Mutational analysis of a nanobody modelled against a bacterial tRNA methyltransferase

The starting design was a 126-residue nanobody (VHH), placed against the loops and short helical stretches of a putative bacterial tRNA (cytidine(34)-2'-O)-methyltransferase. All structures and reported effects were computed from a predicted interface, and none was measured. Residues are numbered sequentially along each chain, without an antibody numbering scheme.

Target sequence: MERHIVLVEPEIHWNTGNIGRTCLGAGADLHLIKPLGFSLDSSHVKRAGLDYWEKVRLHTWGSFDEFSAKMQNAPDETLLFSKLGARPFWDMPSHMTRLFLVLGAETRGLPQGVLDQYPGNVYHVPITNEIRSLNLSTTAGIVLYESMRGLPPGHAWK

Starting nanobody sequence: QVQLVESGGGLVQAGGSLRLSCAASGNFLGIYLRGWYRQTPGSQRELVATIEYEDDEYAGNTNYVDSVKGRFTISGDNAKNTVYLQMSSLKPEDTAVYYCNLIQFDEDDDDIYAYWGQGTQVTVSS

A model of the two together, with the target as the first chain:
Amino acid sequence: MERHIVLVEPEIHWNTGNIGRTCLGAGADLHLIKPLGFSLDSSHVKRAGLDYWEKVRLHTWGSFDEFSAKMQNAPDETLLFSKLGARPFWDMPSHMTRLFLVLGAETRGLPQGVLDQYPGNVYHVPITNEIRSLNLSTTAGIVLYESMRGLPPGHAWK
Amino acid sequence: QVQLVESGGGLVQAGGSLRLSCAASGNFLGIYLRGWYRQTPGSQRELVATIEYEDDEYAGNTNYVDSVKGRFTISGDNAKNTVYLQMSSLKPEDTAVYYCNLIQFDEDDDDIYAYWGQGTQVTVSS
Repeated sequence: MERHIVLVEPEIHWNTGNIGRTCLGAGADLHLIKPLGFSLDSSHVKRAGLDYWEKVRLHTWGSFDEFSAKMQNAPDETLLFSKLGARPFWDMPSHMTRLFLVLGAETRGLPQGVLDQYPGNVYHVPITNEIRSLNLSTTAGIVLYESMRGLPPGHAWK
Repeated sequence: QVQLVESGGGLVQAGGSLRLSCAASGNFLGIYLRGWYRQTPGSQRELVATIEYEDDEYAGNTNYVDSVKGRFTISGDNAKNTVYLQMSSLKPEDTAVYYCNLIQFDEDDDDIYAYWGQGTQVTVSS
């Protein structure tokens, strides 16, 4: 079972660091699609990831198209998360051998060019009217662990 | 309420230089970063450069898109609440409307607020 978090043009280093720790804890890979709003050499990224950052399976890409060309992510393996999504995240397929969970920038969301490539696979995390959005790292944790609910009974987790 | 005012755009020959300015006014706390974006007709805005804040002051950490590295420099002046984009070795492909932004992040309420300027045109003739 492969799970991949893909952050497209992330803006806030604290969120990326926290998502990195979550990926490591879940056994997932983290992909960053440039441009980033911060430097990866920043001590703030390392501080947000605590002592786990060096262990994160991190991949960086110059564009989403470069990522797709190399990873060969099929449409049925690629789930996009956006307020524009027609389906709630709990309707996602979680039994797949490989899933790419694609999230956008904190203040700009996913680029339209990415959304247009996967029009039937856009999901949202339902929220009440009391807030404008969830933090990106919270959303990433929610959708990553939902994608893993298909694990067989008796899987050895802590 | 935050207001951003860009200035410094214009027409310049290839190889030339321009300096863009973005003055911020209003009541703002918790500034996370400020940046410059650019947009050509038919495209979405793309990142050009950012400068990070620390304790509501410019921290010096900067980031650039690869196409402008070595040619553009983002900097700030805390006393004027202003960020600059020094553009040199300009190319025709740098022609765009340039927008500045300001992102506030309040760790206490975990909310992100983005403010944008109205844009300033930069035209680089061949």

In the starting model, CDR1 residue Tyr32 lay against target Ile12 and His13, while binder Thr50 and Asn63 hydrogen-bonded to the target backbone at Gly37 and Leu36. CDR3 met target Arg132 through Asp111, Ile112 and Tyr113, and framework residues touched target Pro35, Arg108 and Gln112. Each design was made from, and compared with, the best one so far, termed the reference.

Design 1 combined D110N and Y113E in CDR3, with no effect on affinity expected. Binder residue 110 made no steady contact as either Asp or Asn. Glu113 gave up the tyrosine's packing against target Arg132, and binder Asp111 lost its salt bridge to that arginine, suggesting that these contacts were dispensable. The reference was unchanged.

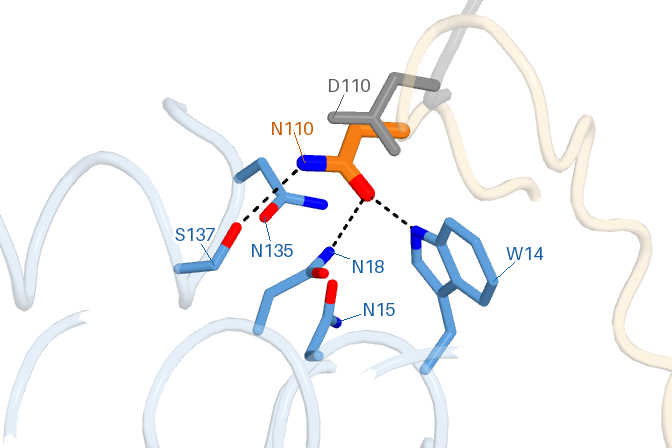
D110N near target Trp14, Asn15 and Asn135, with the old binder overlaid on the new pose, the old side chain gray, the new one orange and target residues blue. Only one of the repeated predictions is pictured each time, with dashes for its possible hydrogen bonds; only those that persist from model to model count as bonds in the text.

With L33S in CDR1 and I103S in CDR3, design 2 was predicted to underperform the reference by a wide margin. Leu33 had only grazed target Glu11 and Gly37, and Ile103 target Thr107, yet the mutant could not be placed with confidence. The two hydrophobic side chains may have supported the binding loops, although their effects were not separated. The pair was discarded.

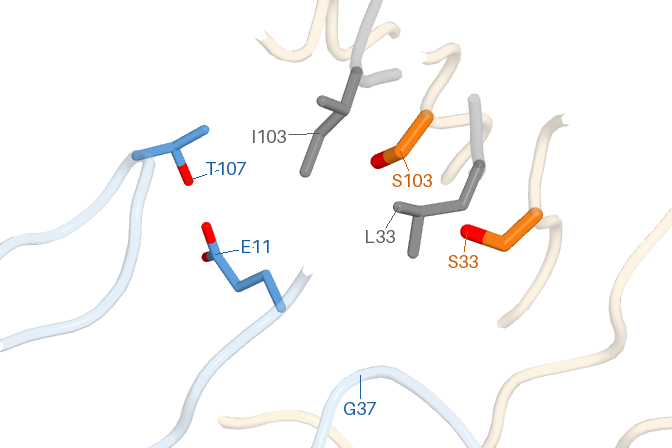
L33S and I103S with target Glu11, Gly37 and Thr107.

In design 3, predicted binding after D110G and Y113E improved. Gly110 formed a backbone hydrogen bond to target Asn135, while Glu113 again had no steady partner. Binder Tyr32 left target Ile12 and His13, and binder Ile31 settled against target Trp14 and His44. Since this design differed from design 1 only at position 110, the glycine accounted for its advantage, perhaps by letting the backbone approach Asn135. Both mutations entered the reference.

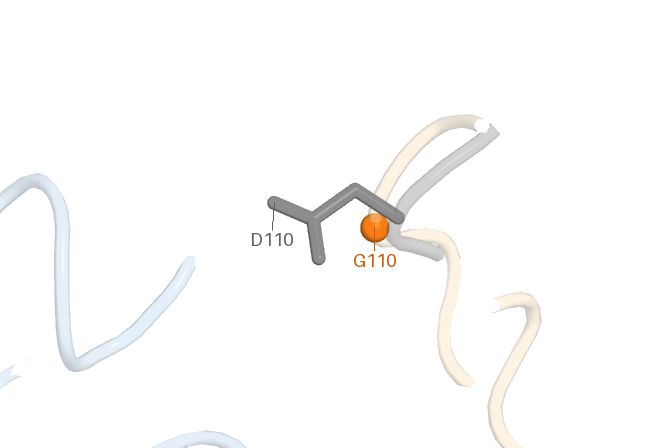
D110G, with the old binder overlaid on the new pose and no target residue near enough to draw.

The CDR3 mutation I112V presumably made design 4 a better binder than the reference. Ile112 had rested on target Ile12, whereas valine, one carbon smaller, touched both Ile12 and Glu106. Binder Leu33 gained contact with target Phe38, while framework contacts with target Arg108 and Gln112 were lost. The smaller side chain may have allowed the nanobody to seat more closely, and it was retained.

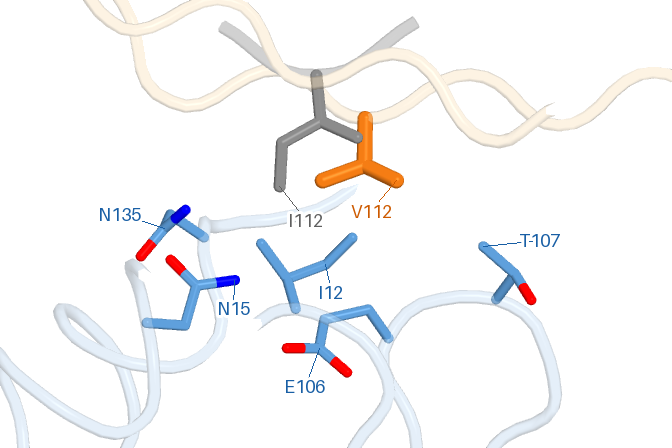
I112V with target Ile12, Glu106 and Thr107.

Design 5 carried E52N in CDR2, which was predicted to be strongly destabilizing for binding. Glu52 had lain against target His13 and hydrogen-bonded to Ser42 and the backbone of Ser39. Asparagine merely brushed His13, probably because its shorter, neutral side chain could not replace the carboxylate at the serines. Binder Ile31 and Leu33 also lost contacts, and Glu52 was kept.

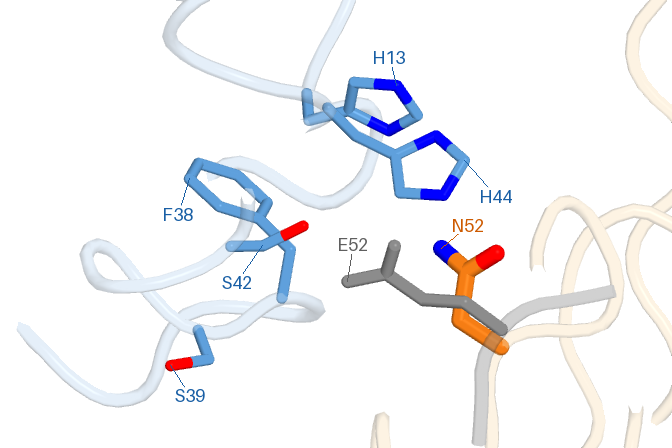
E52N with target His13, Ser39 and Ser42.

Relative to the reference, Q104E in CDR3 made the modelled interaction of design 6 weaker. Neither side chain touched the target steadily, so direct contacts did not explain the result. The added charge may have disturbed the loops, as binder Ile31, Leu33 and Glu52 lost packing while Tyr32 returned to target Ile12 and His13. The mutation was dropped.

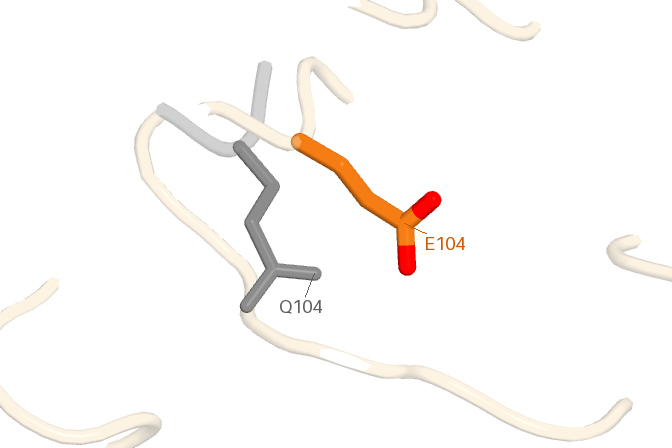
Q104E, with no target residue near enough to draw.

Design 7 joined E52N and Q104E, and the expected effect on affinity was highly detrimental. Asn52 kept none of the glutamate's contacts with target His13, Ser39 and Ser42, and Glu104 again found no partner. Each mutation had been unfavorable alone, and neither rescued the other. The reference stood.

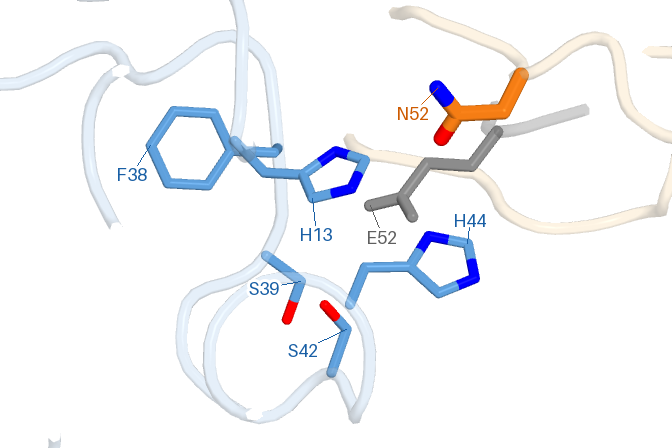
E52N in the double mutant, with target His13, Ser39 and Ser42.

With D56G and Y58F in CDR2, design 8 was predicted to outbind the reference. Neither position contacted the target steadily before or after, and binder Val112 lost its contact with target Ile12, so the contacts did not explain the gain. Altered loop flexibility or the removal of a negative charge could have contributed. The two mutations were carried forward together.

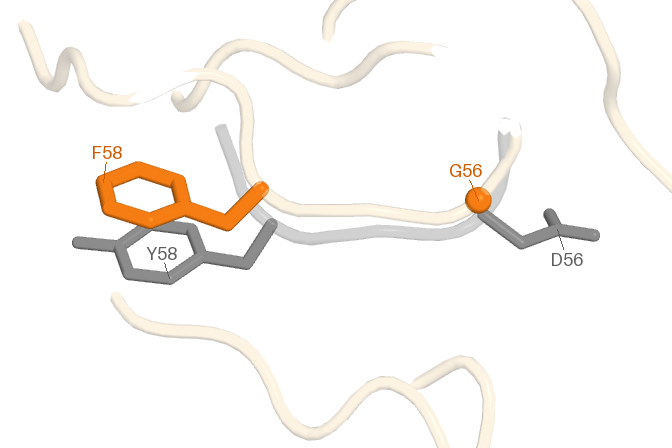
D56G and Y58F, with no target residue near enough to draw.

In design 9, computed binding after L33Q and Q104E deteriorated sharply. Leu33 had by then packed against target His13 and Phe38, and glutamine exchanged this for a hydrogen bond to the target Gly37 backbone. Glu104 remained out of contact, and binder Ile31 left target Trp14 and His44. The loss exceeded that seen earlier with Q104E alone, suggesting that a polar residue suited the aromatic patch poorly. Neither mutation was kept.

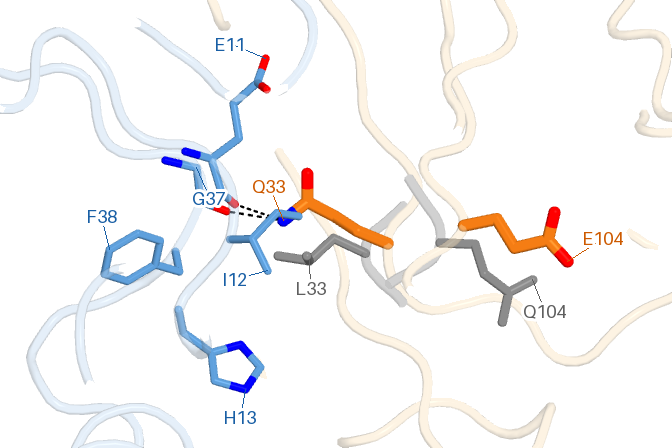
L33Q and Q104E, with target His13, Gly37 and Phe38.

T50L in CDR2 and F105V in CDR3 presumably left design 10 far inferior to the reference as a binder. Leu50 still touched target Gly37 but lacked the hydroxyl to hydrogen-bond to its backbone. Val105 kept the phenylalanine's contact with target Trp14 but no longer reached Ile12. Either loss could have been responsible, and both mutations were set aside.

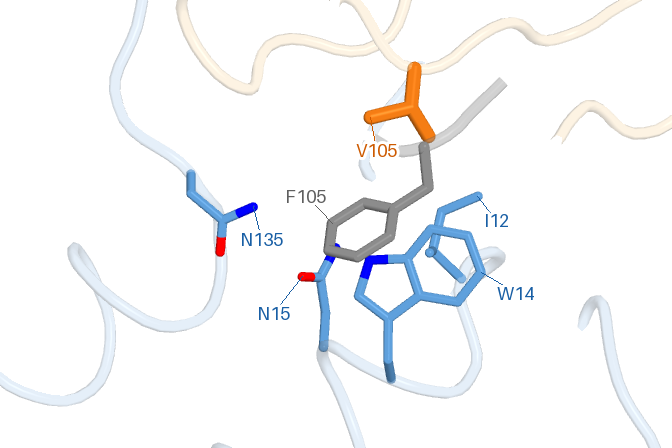
F105V with target Ile12 and Trp14.

Design 11 carried I103V and G110P, a CDR3 pair predicted to destabilize binding severely. Ile103 had touched target Glu11 and Ile12, whereas valine reached only Ile12. Pro110 preserved the backbone hydrogen bond to target Asn135 and added packing there, but binder Leu33 and Glu52 came away from target His13. Either the shorter side chain or the stiffer loop may have shifted the interface. The reference was retained.

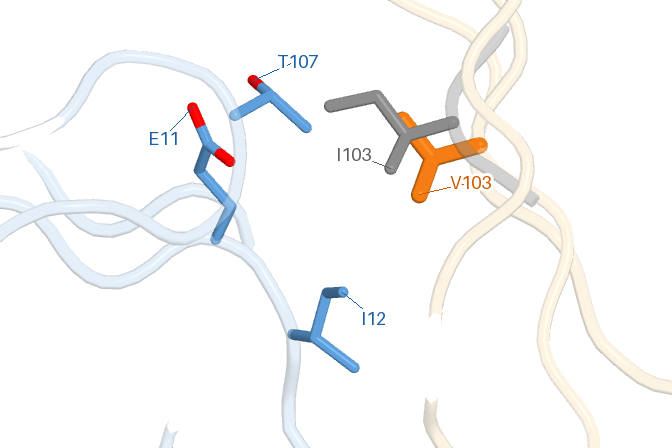
I103V with target Glu11, Ile12 and Thr107.

L33F and V112A made the predicted interaction of design 12 weaker than that of the reference. Phe33 kept the leucine's contacts with target His13 and Phe38 and added Ile12, while Ala112 touched target Ile12 instead of Glu106. Binder Ile103 lost target Ile12, and binder Glu52 its bond to target Ser39, possibly through crowding by the larger ring. The pair was not adopted.

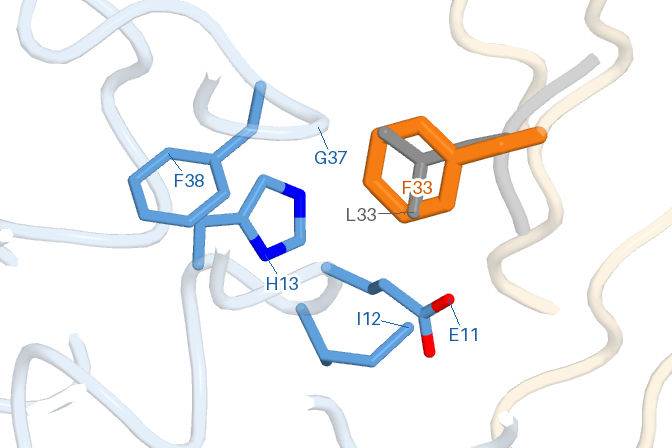
L33F with target Ile12, His13 and Phe38.

For D108E in design 13, essentially no change in affinity was expected. This CDR3 position had no steady target contact with either acidic side chain. Neighboring binder Glu107 gained a salt bridge to target Arg47, without evident benefit, and the reference stayed as it was.

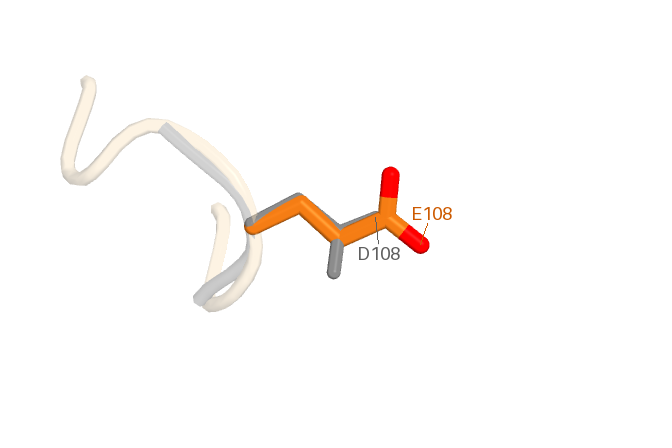
D108E, with no target residue near enough to draw.

With F105Y in place, design 14 was predicted to fall far short of the reference. Tyrosine packed against target Ile12 and Trp14 as phenylalanine had, but binder Glu52 lost its bond to the target Ser39 backbone and binder Glu54 its packing against target His44. The added hydroxyl may have been hard to accommodate at this nonpolar contact, displacing CDR2. Phe105 was kept.

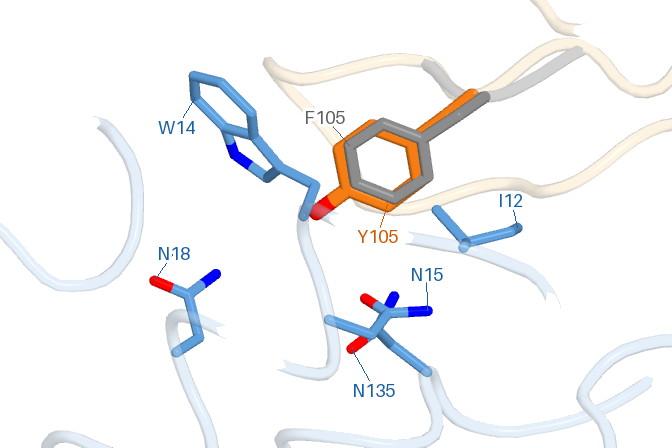
F105Y with target Ile12, Trp14, Asn15 and Asn135.

In design 15, modelled binding after L33N and V112L worsened greatly. Asn33 gave up the leucine's packing against target His13 and Phe38, only skimming Glu11, His13 and Gly37. Leu112 added target Ile12 to the valine's Glu106 contact, but binder Glu113 lost a salt bridge to target Arg132. The result resembled those of the other polar replacements at position 33, although the bulkier Leu112 may have contributed. Both mutations were discarded.

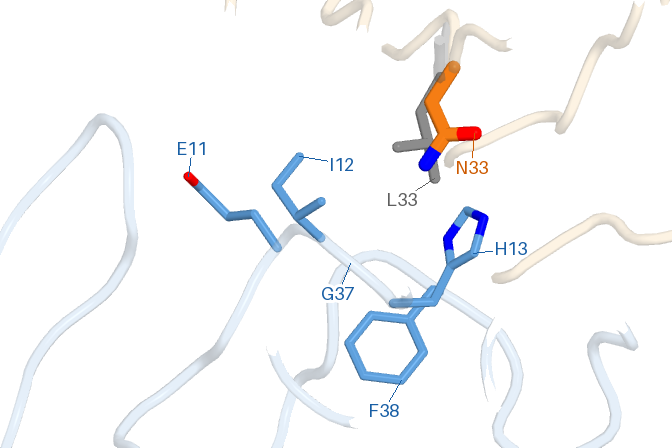
L33N with target Glu11, His13, Gly37 and Phe38.

The best design overall was design 8, carrying D56G, Y58F, D110G, I112V and Y113E. Its interface was modelled with confidence, and it was predicted to bind far better than the starting nanobody.

Final nanobody sequence: QVQLVESGGGLVQAGGSLRLSCAASGNFLGIYLRGWYRQTPGSQRELVATIEYEDGEFAGNTNYVDSVKGRFTISGDNAKNTVYLQMSSLKPEDTAVYYCNLIQFDEDDGDVEAYWGQGTQVTVSS

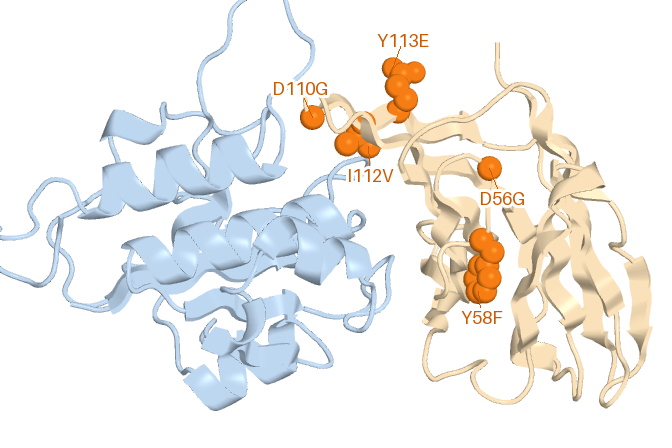
The final complex, with the target pale blue, the binder pale orange and side chains that differ from the start as orange spheres.

Taken together, the predictions favored nonpolar side chains over target Ile12, His13, Trp14 and Phe38, supplied by binder Ile31, Leu33, Ile103 and Phe105. Beside this patch, they favored a long acidic side chain at binder position 52 to reach target Ser39 and Ser42. The best model also used binder Thr50 and Asn63 to hydrogen-bond to the target backbone, and salt bridges from binder Glu54 and Glu113 to target Arg47 and Arg132. In CDR3, glycine was preferred at position 110, facing target Asn135, and the compact valine at 112, facing target Glu106. Gly56 and Phe58 helped as a pair without steady contact.

The clearest changes to avoid were Asn52, Glu104 and Tyr105, each unfavorable alone. Polar residues or phenylalanine at 33, smaller residues at 103 or 105, Leu50, Pro110, and alanine or leucine at 112 were also disfavored, but only in double mutants, so their individual costs remained uncertain.